The target is a response regulator transcription factor from Sutterella, or possibly one domain of it.

Target sequence: MTAAPIIRIVDDDPNIHDALAYVLENEGFIVRHYESAESFLINDRPEDPGCAILDVRMGEMSGIVLHDRMKKRGSKLPCIFLSAHGDVDMAVDAIEAGAVTFLSKPVRTEKLLAAIERALTIAQSLASGETEQTPGGTPAREAAHR

Starting minibinder sequence: NRRLDRLIKELSNRMKELLAELIEIQKEIKEKAERNSGGKPSRKELDEALRQDEEFEEIFERFEDVQEEFWRVKIERRRRAQ

The two are predicted to dock like this:
Amino acid sequence: MTAAPIIRIVDDDPNIHDALAYVLENEGFIVRHYESAESFLINDRPEDPGCAILDVRMGEMSGIVLHDRMKKRGSKLPCIFLSAHGDVDMAVDAIEAGAVTFLSKPVRTEKLLAAIERALTIAQSLASGETEQTPGGTPAREAAHR
Amino acid sequence: NRRLDRLIKELSNRMKELLAELIEIQKEIKEKAERNSGGKPSRKELDEALRQDEEFEEIFERFEDVQEEFWRVKIERRRRAQ
């Protein structure tokens, strides 16, 4: 029942990816890197459990826009944003849209790991809540829309 | 669960307040840089100036700490609802 969670890193800077992947893989996580928001949207399997680490500022599509598109496609992946100090104003829109967690760059390892743990706990709680139905009840058969 | 709901609301408001403070400091530093150079600072220049600003760093750390508490309380609330 416990497929290993996938930590997605969406960042167009290869130096950032290499540093984060090194830390996370040493902690035992499975890491997938996407060099753009577009590559993530095309190639990621949202049904795989885990979370996503999104850089706020990326080339053509920002992490903020990516997060919005993920929500509109029905994704429930918890997201952690990495924000440069000069990009803090871009995070306002994400917070107002119900965004999850924001950390400053350069990110400290302990803060990143704590954020990932919380994100994975949130994802697991959502899955558990959806599967706990009383046997005597009539489960709603719903189409997976929205 | 009412106590946890109130705490969640309080923590959310605190995060918004801290973010507003960060944005105000960013504005002040950007305006100072514009006066000194006569033009808008580059994003790299703004980022470096903010990283060296002690007040900005302190408030961002507080924001991150409140965020951690916010999610800890939300997880506890969900756990107790089960």

None of these binders has been made or tested, and all structures and effects on binding are predictions.

Substituting Ser12Gln, Ile23Val, Trp71Asp and Arg78Ile in the starting binder is predicted to improve binding. In the binder's third helix, Trp71 packs against the target's Val100 and Ile122 and hydrogen-bonds to the Val100 backbone. Asp71 gives up Val100 but keeps Ile122 and forms a salt bridge with the target's Arg118. Ile78 settles against the target's Ser125 and Leu126, which arginine only grazes, and binder Gln82 gains a hydrogen bond to the Ser125 backbone. Val23 preserves the contact with target Asp89, while position 12 stays uninvolved. The charge pair and the hydrophobic packing are both plausible contributors, although neither is isolated. This variant becomes the incumbent, the design on which subsequent substitutions are made.

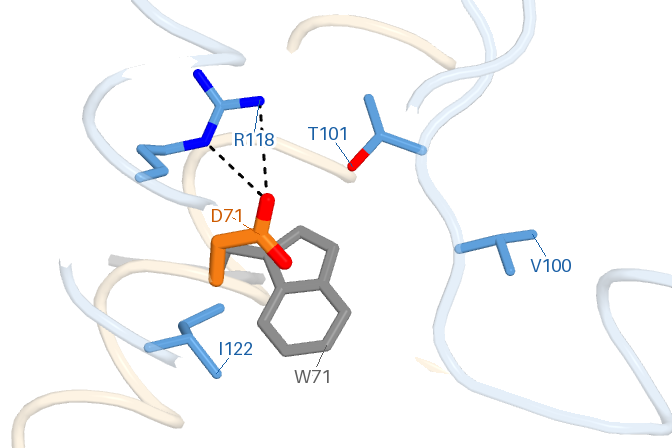
Trp71Asp beside target Val100, Thr101, Arg118 and Ile122, with the old side chain in gray, the new in orange and target residues in blue. Throughout, dashed lines are the polar contacts of just the one model drawn; only those that persist from model to model count as bonds in the text.

The predicted affinity of the Gln26Asp, Asn36Lys, Arg51Glu and Lys74Leu variant decreases. Gln26, in the first helix, hydrogen-bonds to the backbone of the target's Gly86 and packs against Val88. Aspartate, shorter and lacking a side-chain donor, hardly reaches either. Binder Asp47 also loses its bond to the backbone of target His85, suggesting a looser hold on this loop. The other substitutions alter few contacts, and the incumbent stands.

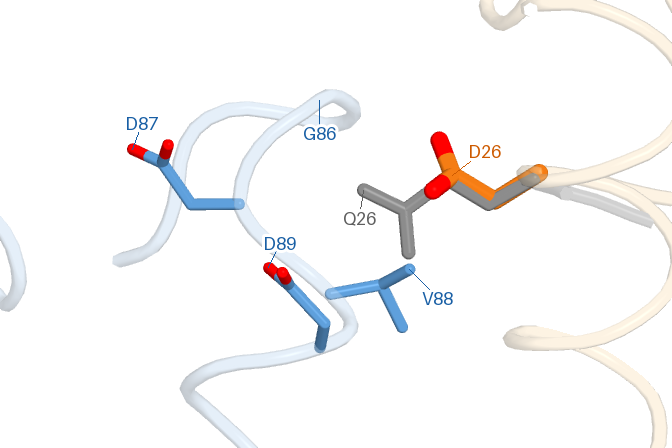
Gln26Asp beside target Gly86, Asp87, Val88 and Asp89.

After Phe60Tyr, Glu61Leu and Asp65Asn, modelled binding deteriorates. Phe60 rests on the target's strand residues Leu103 and Ser104, whereas the more polar tyrosine trades Leu103 for His85. Leu61 cannot retain the salt bridge with target Arg108. Nearby, binder Glu64 loses its bonds to target Lys111 and the Ser104 backbone, which a new bridge from binder Glu68 to Lys111 apparently does not offset.

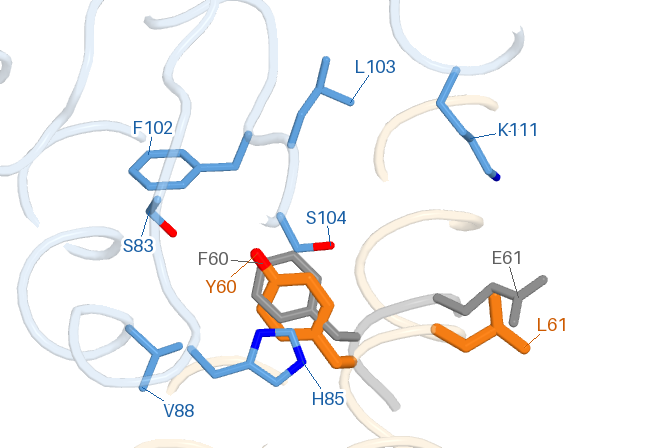
Phe60Tyr and Glu61Leu near target His85, Leu103, Ser104 and Lys111.

Following Glu64Thr, Gln67Met and Glu68Arg, the complex shows severely impaired binding in the prediction. No reliable pose emerges, so only the original contacts can inform an explanation. Glu64 hydrogen-bonds to both the side chain and backbone of target Ser104 and pairs with Lys111, while Gln67 bonds to the backbone of target Phe102. Threonine is short and uncharged, methionine lacks the amide, and Arg68 would bring positive charge toward the target's Arg118.

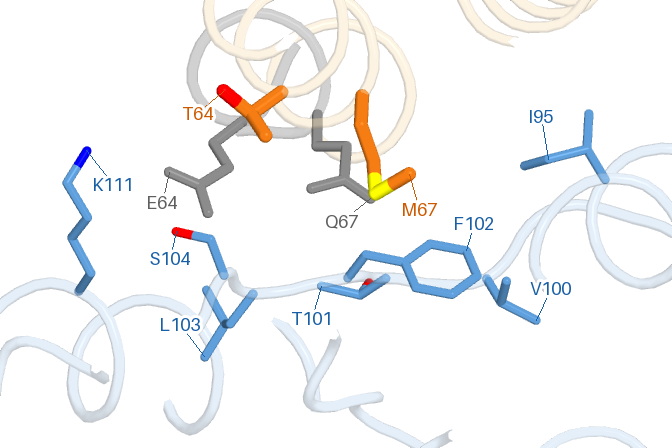
Gln67Met and Glu64Thr near target Thr101, Phe102, Ser104 and Lys111.

For the Leu19Phe, Leu22Thr, Arg51Lys and Gln82Glu variant, computed affinity declines sharply, again without a dependable pose. In the incumbent, Leu19 fits against the target's Ala91, Val92 and Ile95, and Leu22 covers Val88. Phenylalanine may crowd this hydrophobic helix face, while threonine would cover less of it. Contacts of Arg51 with target His85 and of Gln82 with target Ser125 may also suffer.

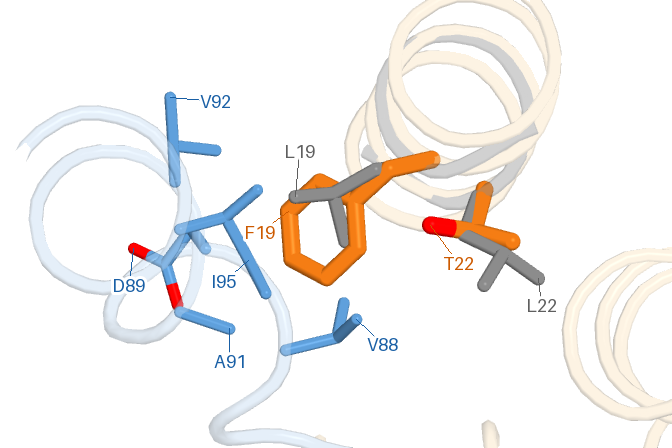
Leu19Phe and Leu22Thr, laid onto the earlier design's pose, near target Val88, Ala91, Val92 and Ile95.

Combining Phe56Tyr, Glu61Lys, Glu68Gln and Arg79Lys is predicted to weaken binding greatly. Tyr56 gains a hydrogen bond to the target's His85 backbone but leaves Val88. Lys61 forfeits the bridge to target Arg108, and Gln68 only brushes Arg118. Binder Phe60 also slips off target Leu103, and Glu64 loses the Ser104 backbone. Fresh contacts from the first helix seem insufficient to repay these losses along the third.

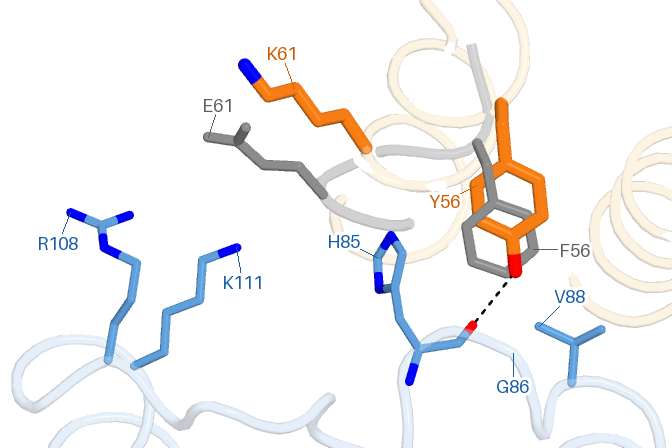
Phe56Tyr and Glu61Lys near target His85, Val88, Arg108 and Lys111.

The modelled affinity of the Arg51His, Glu64Arg, Asp65Glu and Glu68Asp variant falls steeply. Arg64 still hydrogen-bonds to the target's Ser104, but replaces the salt bridge to Lys111 with an encounter between like charges. Binder Leu19, Gln26 and Phe60 lose contacts as well. Since His51 still packs on target His85 and Asp68 pairs with target Arg118, the charge reversal at position 64 is the likeliest cause.

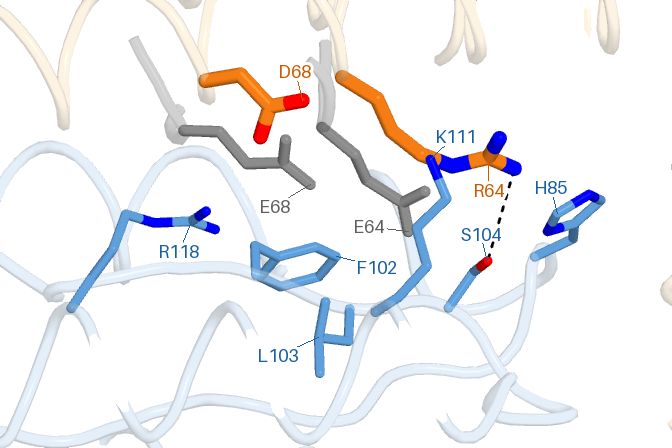
Glu64Arg and Glu68Asp near target Ser104, Lys111 and Arg118.

After Arg43Tyr, Leu50Ile, Glu57Arg and Gln82Arg, predicted binding worsens. Tyr43, in the second helix, removes a repulsion from the target's Arg57 and hydrogen-bonds to its Asp87 in place of a salt bridge. The binder's new Arg57, however, abandons target His85, which glutamate both bonds to and packs against. Ile50 keeps its His85 contact, and Arg82 switches its hydrogen bond from target Ser125 to Ser128. Any benefit from relieving the repulsion appears to be outweighed.

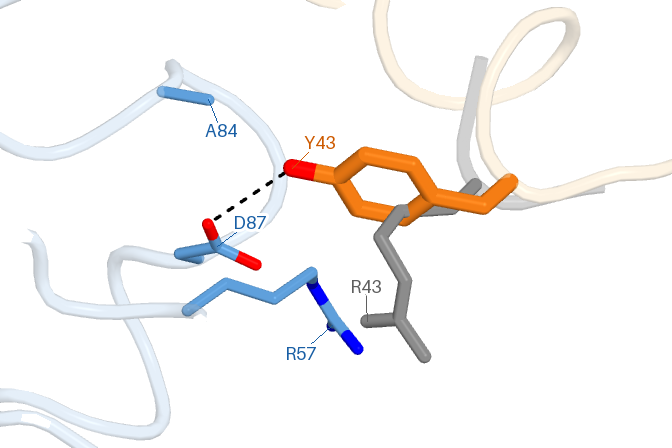
Arg43Tyr beside target Arg57, Ala84 and Asp87.

Following Lys16Leu, Asp53Asn, Arg72Tyr and Arg79Gln, the complex shows improved binding in the model. Two positions without stable contacts now join the interface: Leu16 packs against the target's Ile95 and Glu96, and Tyr72 against its Arg118. Binder Gln12 also gains a hydrogen bond to the Glu96 backbone, although Asp47 loses its bond to target His85. Asn53 and Gln79 contact little or nothing. The added packing probably helps by widening the interface, and all four substitutions enter the incumbent.

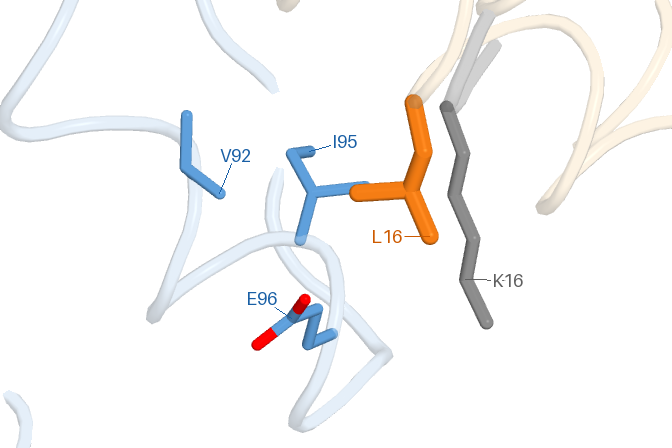
Lys16Leu beside target Val92, Ile95 and Glu96.

For the Leu50Tyr, Glu57Ser, Glu64Lys and Glu68Gln variant, predicted affinity drops markedly, and the pose is unresolved. Lys64 would face the target's Lys111 with the same charge, and Gln68 removes an acid beside its Arg118. The larger Tyr50 and shorter Ser57 could simultaneously disturb the fit around target His85.

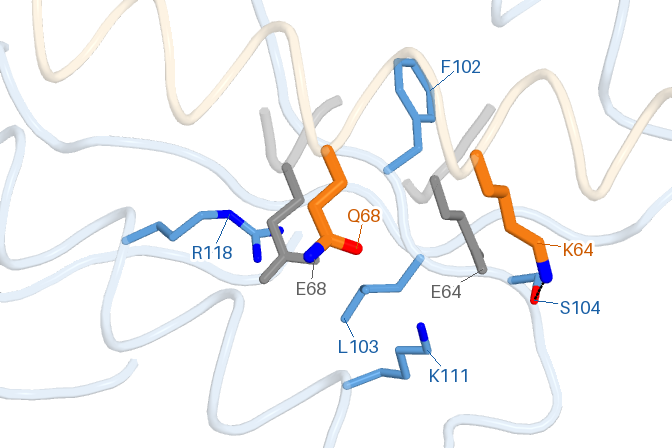
Glu64Lys and Glu68Gln near target Ser104, Lys111 and Arg118.

Introducing Leu50Glu, Arg51Ile, Glu61Asp and Glu64Leu is expected to weaken binding drastically, leaving no trustworthy pose. Leucine at position 64 introduces no repulsion, yet can neither hydrogen-bond to the target's Ser104 nor pair with its Lys111. Asp61 also shortens an acid that reaches Lys111 in this incumbent, and two residues flanking target His85 change, so the cause is not isolated.

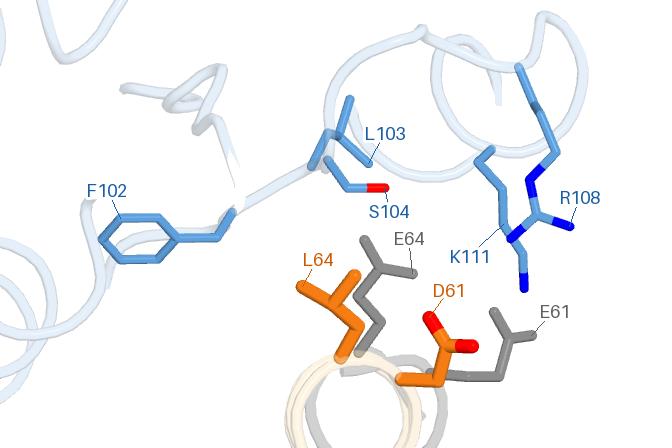
Glu64Leu and Glu61Asp near target Ser104, Arg108 and Lys111.

The computed affinity of the Gln26Leu, Leu50Gln, Glu64Trp and Lys74Ile variant decreases greatly, and the binder cannot be placed with confidence. Tryptophan puts a bulky, uncharged ring where glutamate engages the target's Ser104 and Lys111, while Leu26 cannot maintain the hydrogen bond to target Gly86. Small, large, hydrophobic and basic replacements of Glu64 have now all accompanied large predicted losses, though always alongside other substitutions.

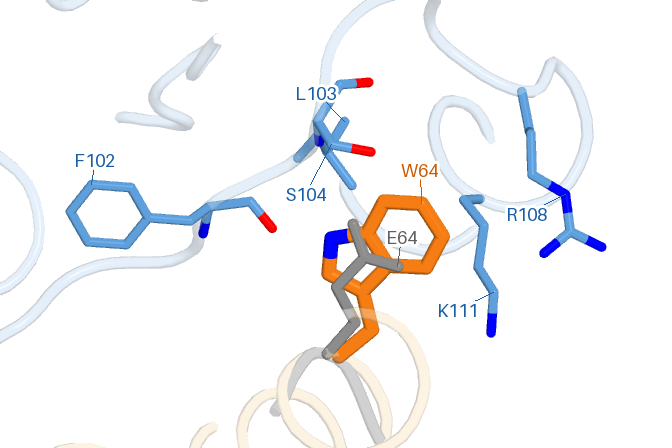
Glu64Trp near target Leu103, Ser104, Arg108 and Lys111.

After Glu10Ala, Leu50Ala, Glu57Asp and Ile78Leu, modelled binding deteriorates. Leu78 adds the target's Ile122 to its packing on Ser125 and Leu126, and Ala10 remains outside the interface. Ala50 still touches target His85, and Asp57 keeps the hydrogen bond to it but loses the packing. Binder Leu46 also leaves target Gly86. Shorter side chains may cover this loop less well, despite new contacts from binder Gln26.

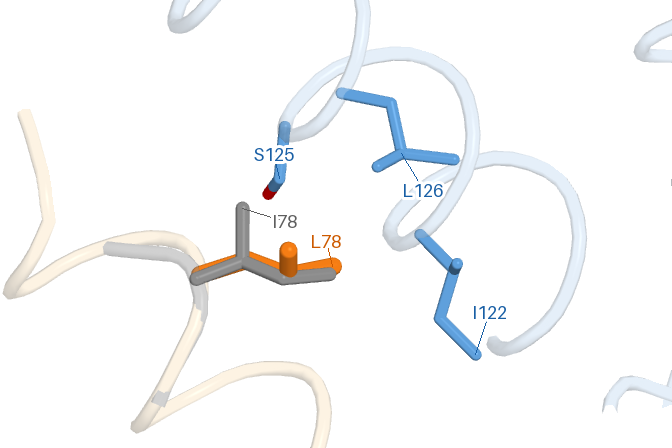
Ile78Leu beside target Ile122, Ser125 and Leu126.

Following Leu7Met, Phe70Tyr and Lys74Leu, the complex shows improved predicted binding. Met7 makes no lasting contact, Tyr70 just reaches the target's Gly98 and Ala99, and Leu74 exchanges a faint contact with target Ala99 for one with Ile122. Such marginal contacts do not explain the gain, and Lys74Leu also occurs in an earlier, unfavorable combination. All three substitutions are carried into the incumbent.

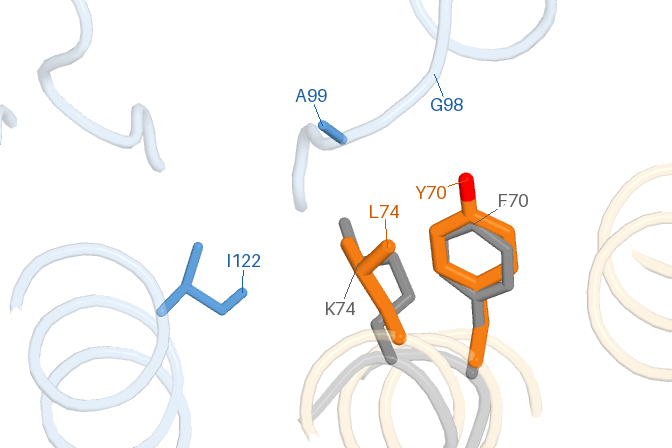
Lys74Leu and Phe70Tyr near target Gly98, Ala99 and Ile122.

For the Arg43Asp, Glu57Tyr, Phe60Met and Phe63Tyr variant, expected affinity declines substantially. Met60 loses the target's Leu103 and Tyr63 loses its Ile95, thinning the hydrophobic center of the interface. Tyr57 leaves target His85, and Asp43 forms no bridge to target Arg57 despite its opposite charge. Binder Gln12, Asp47 and Glu64 all lose hydrogen bonds to the target backbone, suggesting a widespread disturbance.

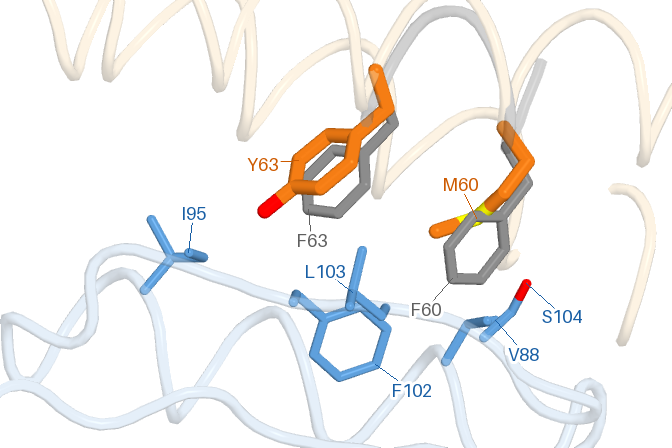
Phe60Met and Phe63Tyr near target Ile95, Phe102, Leu103 and Ser104.

Together, Arg43Lys, Leu50Ser, Phe56Trp and Phe60Ser are predicted to weaken binding considerably. Trp56 retains the target's His85 and Val88 and adds a hydrogen bond to His85, but Lys43, Ser50 and Ser60 all fall out of contact. Binder Leu46 and Asp47 also release target Gly86. The serines are probably too small and polar to replace the leucine and phenylalanine packing.

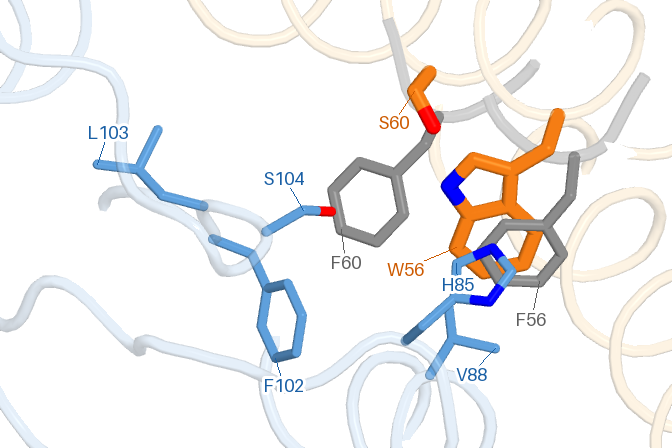
Phe56Trp and Phe60Ser near target His85, Val88, Leu103 and Ser104.

The predicted affinity of the Leu22Phe, Phe63Val, Gln67Tyr and Gln79Asn variant decreases sharply, with no credible pose. Valine would struggle to span the target's Ile95 and Phe102 as Phe63 does, and tyrosine is unlikely to reproduce the bond from Gln67 to the Phe102 backbone. Phe22 may crowd target Val88, and Asn79 may fall short of target Ser125, to which Gln79 now bonds.

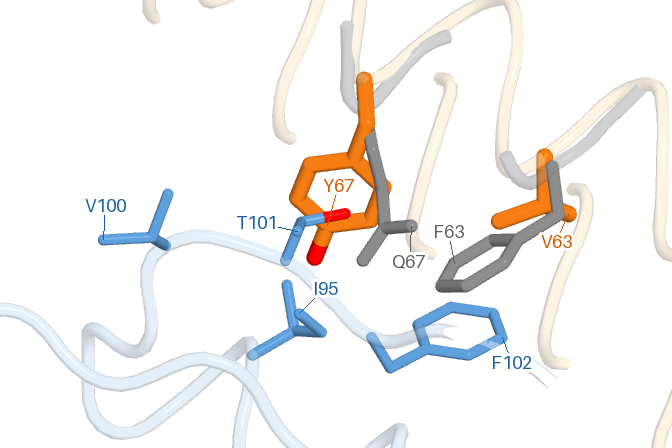
Gln67Tyr and Phe63Val near target Ile95, Thr101 and Phe102.

The best design overall is therefore the incumbent completed by Leu7Met, Phe70Tyr and Lys74Leu, which retains Ser12Gln, Ile23Val, Trp71Asp, Arg78Ile, Lys16Leu, Asp53Asn, Arg72Tyr and Arg79Gln. It is predicted to bind far better than the starting design, through a confidently modelled interface.

Final sequence: NRRLDRMIKELQNRMLELLAELVEIQKEIKEKAERNSGGKPSRKELDEALRQNEEFEEIFERFEDVQEEYDYVLIERIQRAQ

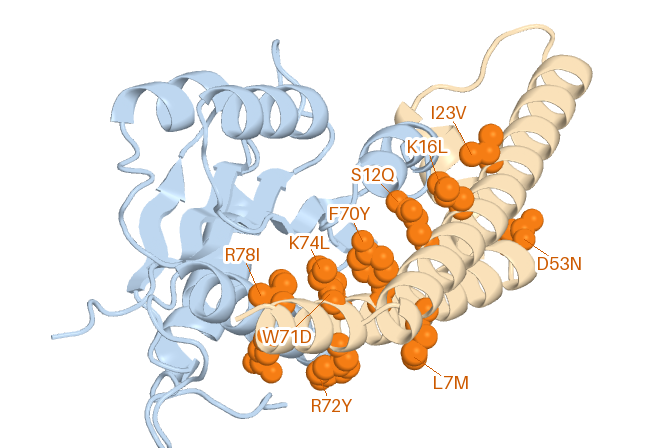
The final complex, with the target in pale blue, the binder in pale orange and side chains that differ from the start as orange spheres.

Although no substitution is examined alone, the predictions favor a consistent arrangement. At its center, the binder's Glu64 engages the target's Ser104 and Lys111, and Gln67 bonds to the target's Phe102 backbone. Phenylalanines at binder positions 60 and 63 cover target Leu103, Phe102 and Ile95, while leucines at 16, 19 and 22 follow the target helix from Val88 to Glu96. Acids at binder positions 61, 65, 68 and 71 complement the target's Arg108, Lys111 and Arg118. The target's His85–Gly86 loop is best served by hydrogen bonds from binder Gln26, Asp47 and Glu57, with packing from Leu46, Leu50 and Phe56.

The predicted gains come with that center intact and its margins extended, as by binder Leu16, Tyr72 and Ile78. The predictions argue against replacing Glu64 or Gln67, placing positive charge opposite the target's basic residues, shortening the side chains around its His85, or making the central phenylalanines smaller or more polar.